Substitutions in a minibinder against endodeoxyribonuclease RusA

The target was endodeoxyribonuclease RusA from Rhodobacterales, possibly a single domain of it.

Target sequence: MGKVIKFPWPPKGLQPHAKGHWRPKAAATKAYRLTSAWHAQLARLQPDPGVVLDFTFCPPNRLRRDLQNMPGQMKPLIDGIADAMGVDDHGFRCLWPVEFGPVEKGGAVYVEIRGDAQ

Starting binder sequence: QEEYEITKAEFIEDLKAILSGEGDPDNHAFVFMYMMDNYGDPDIFAKIFAKANAEYASSSDSPNEVMRKVVKELAKDDPDLRALLELAQ

Structure prediction before any mutation:
């Protein structure tokens, strides 16, 4: 049984075509990585450089979204998990879902942390 | 009308919990990340979590105590963060 960690929805500054009053994408990327590291640190994950990450995306509203844009927004989250584990994420493997999960207030990204033992 | 969005009242309650060192620490990131999308400067939230991550790694304090102390300490030198915290008053 793998741990499931609930992460915040990625900030709007990471989305394609982010405009308006937003700071550069670099700042939003840094904030999301550090936030994701906080949540992963709270889960007290054991170091595992070959972990499998199984994603579920629960959007914050019913606005139309392109599922294939989600993996690109997850790089800082994945880096945050690696930071919390104290490992390089080069060997991590990701299982991307084929559909969005249910809408959830504020949105959430759920990641099941699984070892590559099977 | 967005029935699934975090309301200002919900944000204020979560912020009060953070300032008193209470509540579910899994809510810390949700409140601050949602505010970053609507009100904030991403650099301030990066500072909060960078300091929290570093201090929690070397501390026996609970996640709630770490976050409370980090937020209050940073507010001393950051008027934008101080204004944000005043929403909880």

All structures and changes in binding described here were predicted by computation, and none was measured.

The first candidate changed the starting binder, the initial template, from A to D at position 50 and P to M at position 63. Predicted affinity was lower. In helix 3, A50 had rested against target L34, which D50 only grazed; a carboxylate is probably a poor partner for leucine. In helix 4, M63 kept the proline's contacts with target W38 and L42.

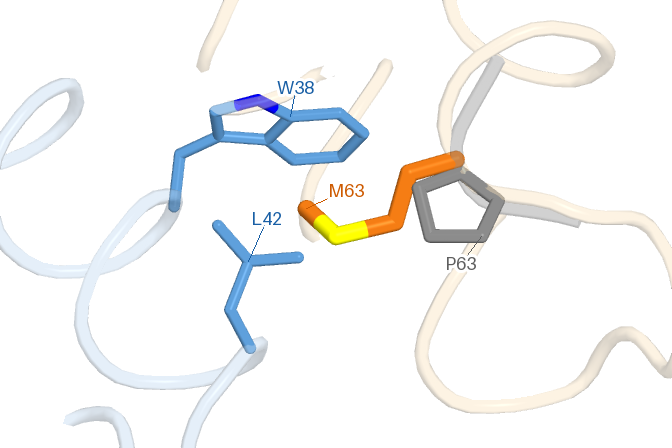
P to M at binder position 63 beside target W38 and L42, with the old side chain gray, the new one orange and target residues blue. Each close-up shows one of several predicted models, with close polar atoms joined by dashes; the description keeps to bonds found in a majority of the models.

Substituting E to L at position 5 and A to L at position 46 gave a candidate that underperformed in silico. Loop position 5 remained marginal to target K105, while L46 in helix 3 added target L34 to the alanine's contacts with K30 and A31. Binder Y4 and A57 lost hydrogen bonds to target R62 and Q41, respectively, which may have outweighed the added packing.

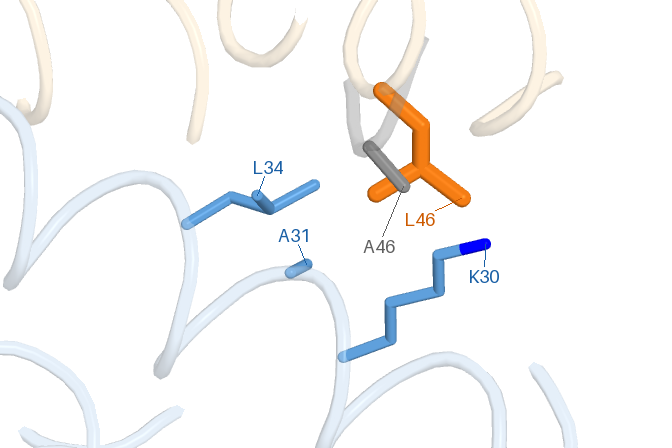
A to L at position 46, with target K30, A31 and L34.

With A to R at position 29 and F to M at position 49, predicted affinity was higher. A29 in helix 2 had touched target P8, T35 and H39. The arginine gave up T35 but formed a salt bridge with target E104 and a hydrogen bond to the G107 backbone, despite lying near the positive K6. M49 retained the phenylalanine's contacts with target L34, T35 and W38. The new polar bonds were a plausible source of the gain, although neither substitution was tested alone. This candidate became the template.

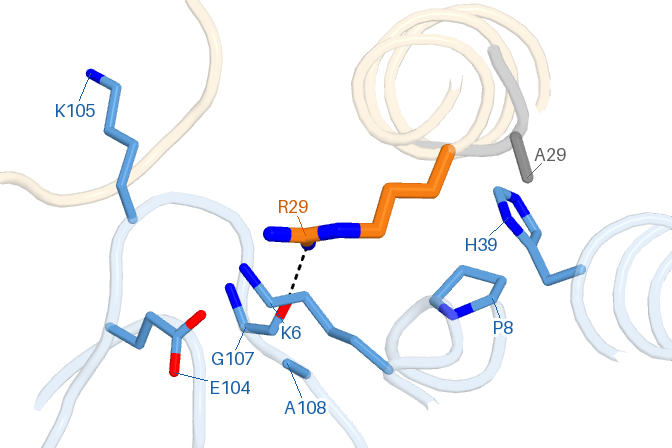
A to R at position 29, with target K6, P8, H39, E104 and G107.

The next candidate, R to K at position 29 and F to V at position 32, was expected to be a weaker binder. Lysine kept the charge but neither bond to target E104 and G107, suggesting that arginine's reach and guanidinium group mattered. Binder F32 had covered target P8, P11, A31, Y32 and T35, whereas the smaller valine only brushed T35.

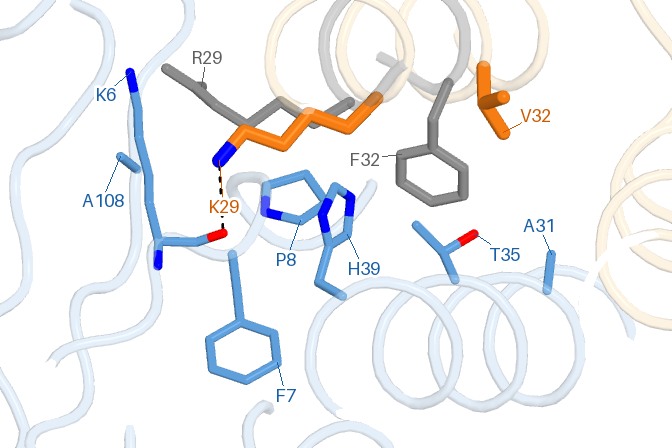
R to K at position 29 and F to V at position 32, with target K6, P8, T35 and H39.

A candidate with H to L at position 28 and P to T at position 63 ranked worse. Both new side chains still met target W38, and T63 also kept target L42. Leucine, however, could not reproduce the histidine's hydrogen bond to W38, a possible cause of the decline.

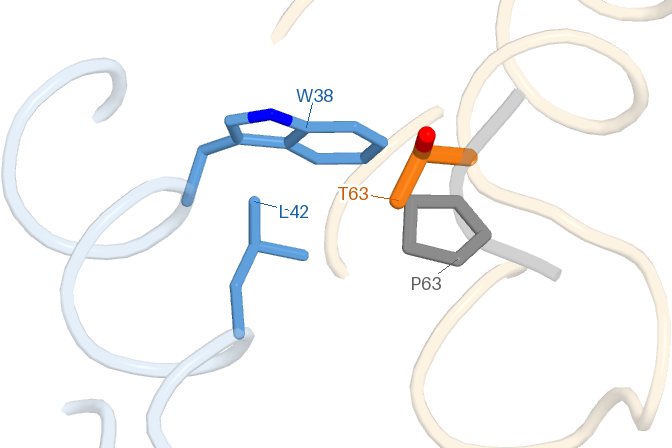
P to T at position 63, with target W38 and L42.

Predicted affinity was much lower after E to L at position 10 and F to V at position 30. E10 in helix 1 had formed a salt bridge with target K105, and F30 had skimmed target K105 and G106; neither replacement held a lasting contact. Binder Y4 also lost its backbone hydrogen bond to G106, suggesting that the binder's N-terminal segment had loosened.

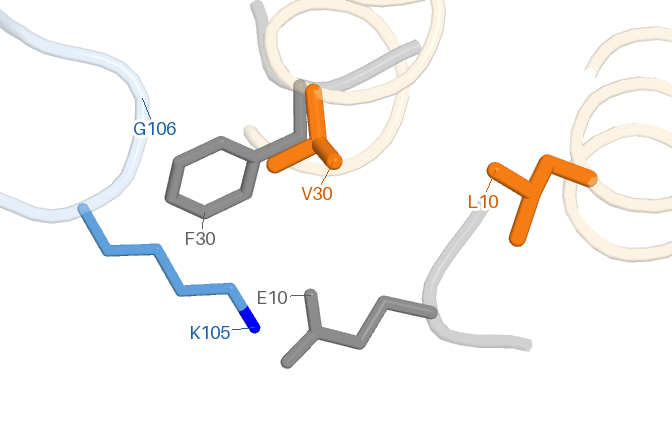
F to V at position 30 and E to L at position 10, with target K105 and G106.

Combining E to Q at position 5, R to S at position 29 and A to W at position 46 lowered predicted affinity. Q5 lacked the backbone hydrogen bond E5 had made to target K105. The short serine bonded to target H39 but no longer reached E104 or G107. W46 extended from target A31 to K30 and L34, apparently without offsetting these losses.

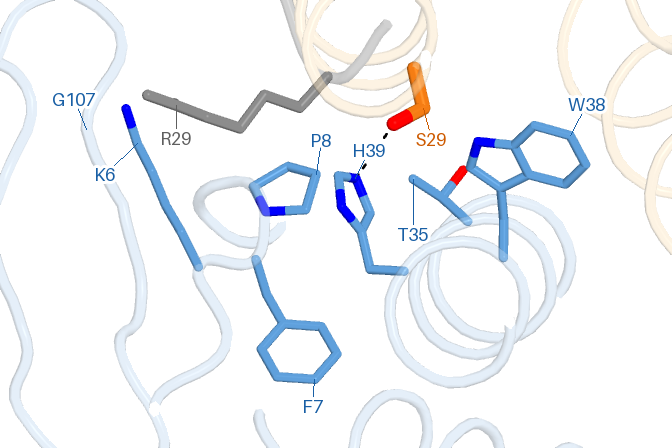
R to S at position 29, with target K6, P8, H39 and G107.

The candidate carrying Y to F at position 4 and A to R at position 46 ranked far worse. In the template, Y4 lay along target V103, E104 and K105, and A46 touched target A31. The candidate could not be placed reliably on the target, so contacts offered no explanation. Repulsion between R46 and nearby target K30 was one possibility.

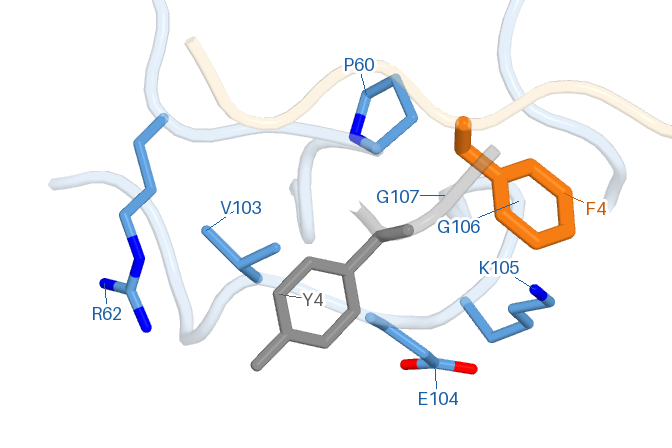
Y to F at position 4, overlaid on the template's pose, with target V103, E104, K105 and G106.

Substituting E to A at position 10 and Y to Q at position 56 gave an expected weaker binder. The salt bridge to target K105 and the Y4 backbone bond to target G106 again disappeared together, consistent with binder E10 anchoring that region. Q56 in helix 3 stayed against target W38, Q41 and L42 but lost R44, and its polar amide probably suited this largely hydrophobic patch less well.

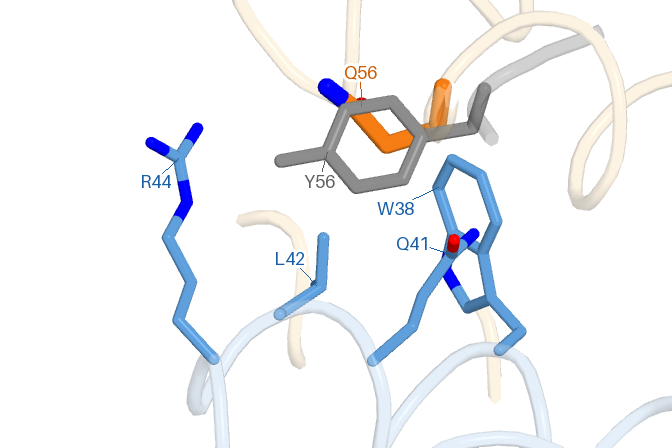
Y to Q at position 56, with target W38, Q41, L42 and R44.

With R to Q at position 29 and F to I at position 32, the candidate underperformed by a wide margin in silico. Of their predecessors' many partners, Q29 kept only target P8 and I32 only target T35. Helix 2 thus appeared to need both the arginine's polar bonds and the aromatic ring's breadth, though their contributions were not separated.

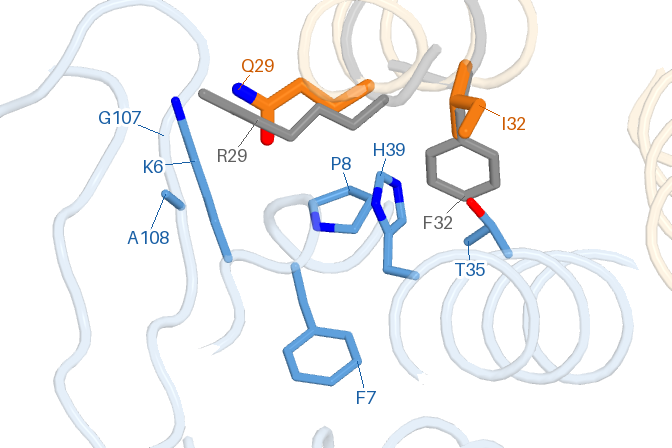
R to Q at position 29 and F to I at position 32, with target K6, P8, T35 and H39.

Substitutions of I to V at position 6, Y to F at position 56 and A to L at position 57 left predicted affinity about the same. V6 drew back from target K105 and G106, while L57 made fuller contact with target Q41. F56 kept the tyrosine's packing without its hydrogen bond to target R44, suggesting that the hydroxyl was dispensable. The template was retained.

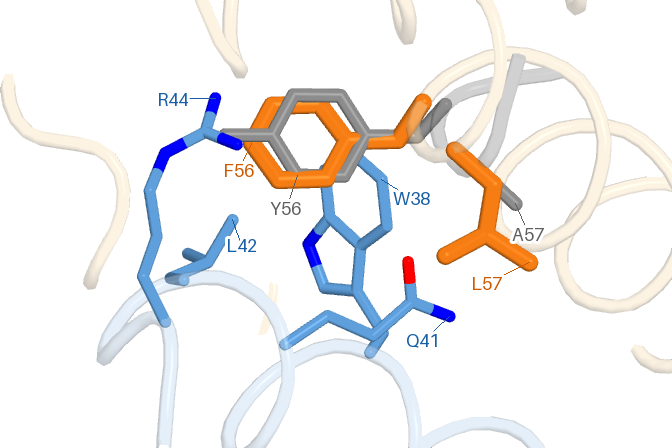
Y to F at position 56 and A to L at position 57, with target W38, Q41, L42 and R44.

A candidate with E to Y at position 2 and Y to W at position 4 ranked level with the template and was not carried forward. Position 2 engaged the target with neither side chain. W4 lost target E104 but preserved contact with V103 and K105 and the backbone bond to G106, so a larger ring seemed tolerated.

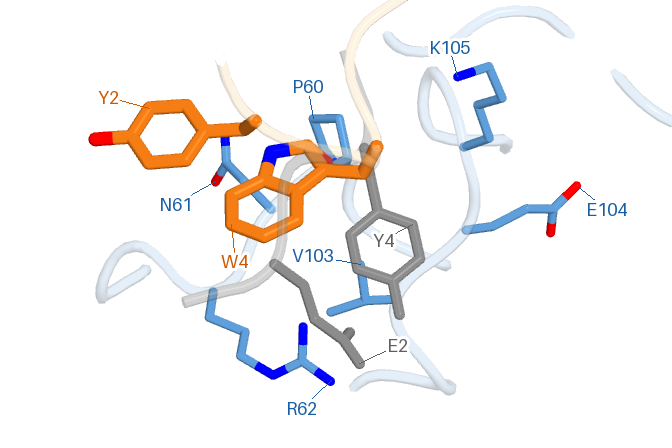
Y to W at position 4 and E to Y at position 2, with target V103, E104 and K105.

Changing P to K at position 42 and P to M at position 63 produced a candidate that ranked worse. K42 gave up the proline's contact with target A27, while M63 again kept target W38 and L42. Both prolines lay near the starts of helices, where their rigidity may have helped shape the binder.

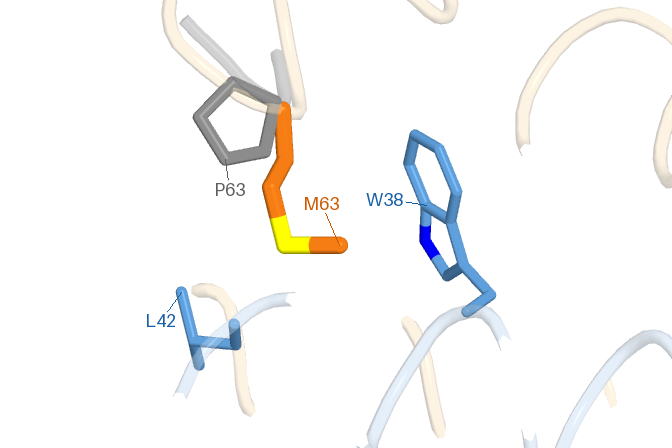
P to M at position 63, with target W38 and L42.

The candidate with Y to G at position 4 and G to K at position 40 outperformed the template in silico. G4 shed the ring's contacts but kept the backbone bond to target G106. Loop position 40, previously just within reach of target R23, made no persistent contact as lysine. Binder E3 gained a backbone hydrogen bond to target N61, and E5 a salt bridge with target K12, perhaps because glycine let the segment resettle. This candidate became the template.

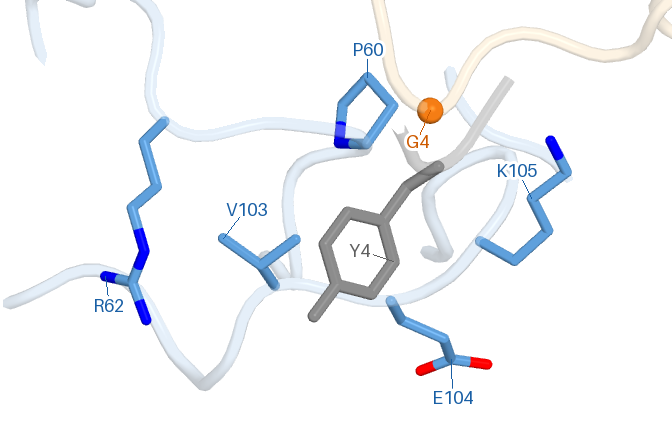
Y to G at position 4, with target V103, E104 and K105.

After E to K at position 3 and A to S at position 46, the candidate was expected to be a much weaker binder. E3 had bonded through its backbone to target N61, and A46 had touched target K30. No dependable complex was obtained, leaving the cause unresolved, although reversing a charge near the target's basic loops could have been unfavorable.

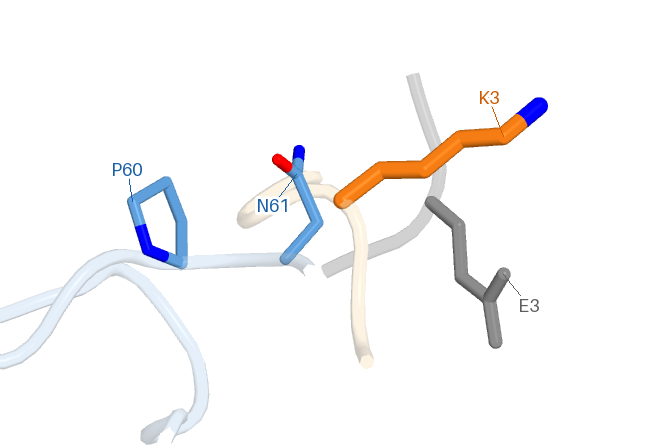
E to K at position 3, overlaid on the template's pose, with target P60 and N61.

Predicted affinity was higher with A to I at position 46, N to L at position 53 and Y to L at position 56. I46 spread from target K30 to A27 and L34. L53 gave up the asparagine's hydrogen bonds to target L34, W38 and Q41 but stayed against A37 and W38, and L56 kept target W38, Q41 and L42 while losing R44. Binder H28 regained its hydrogen bond to W38. A more aliphatic helix 3 probably suited the target helix, though no single substitution could be credited, and other large residues at position 46 had accompanied declines. This candidate became the template.

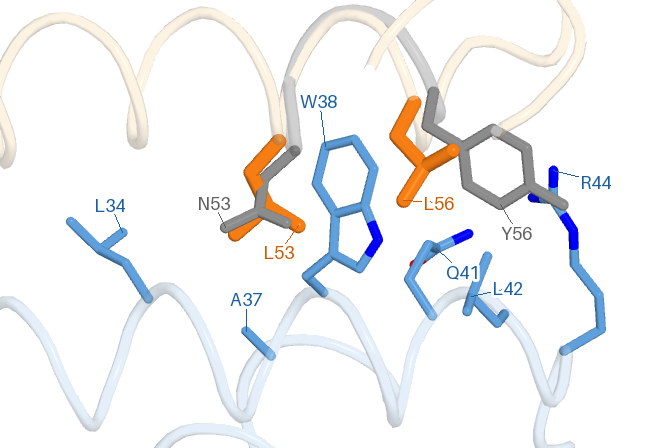
N to L at position 53 and Y to L at position 56, with target L34, A37, W38, Q41 and L42.

That template was the best design overall and ranked far better than the start, with a confidently predicted interface. It carried the substitutions G4, R29, K40, I46, M49, L53 and L56.

Final binder sequence: QEEGEITKAEFIEDLKAILSGEGDPDNHRFVFMYMMDNYKDPDIFIKIMAKALAELASSSDSPNEVMRKVVKELAKDDPDLRALLELAQ

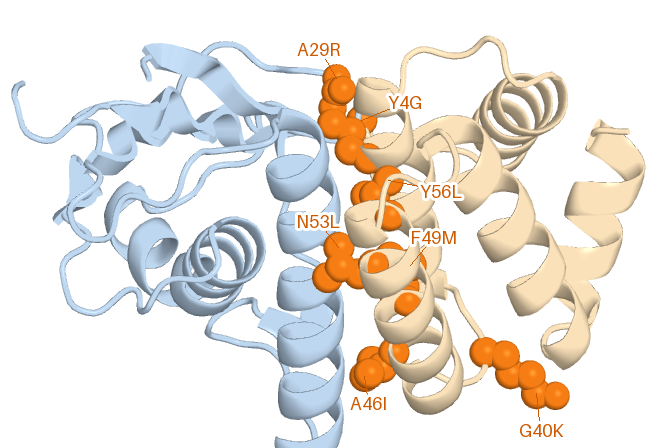
The final complex, with the target pale blue, the binder pale orange and side chains that differ from the start as orange spheres.

The predictions favored a hydrophobic face against the target helix spanning A27 to L42. Binder I46, M49 and A50 covered target L34, while L53, L56, V66 and M67 surrounded target W38, with H28 supplying a hydrogen bond. In helix 2 they favored arginine at position 29 to reach target E104, an aromatic at 32, and the retained methionines at 33 and 36 over target P8. Near the N terminus, they favored a backbone bond from position 4 to target G106, achievable with glycine, and glutamates at 5 and 10 facing target K12 and K105. Judging from substitutions made only in combination, the changes to avoid were shortening binder R29 or F32, neutralizing E10, placing lysine at 3, putting polar or charged residues at 46, 50 or 56, and replacing the prolines at 42 and 63.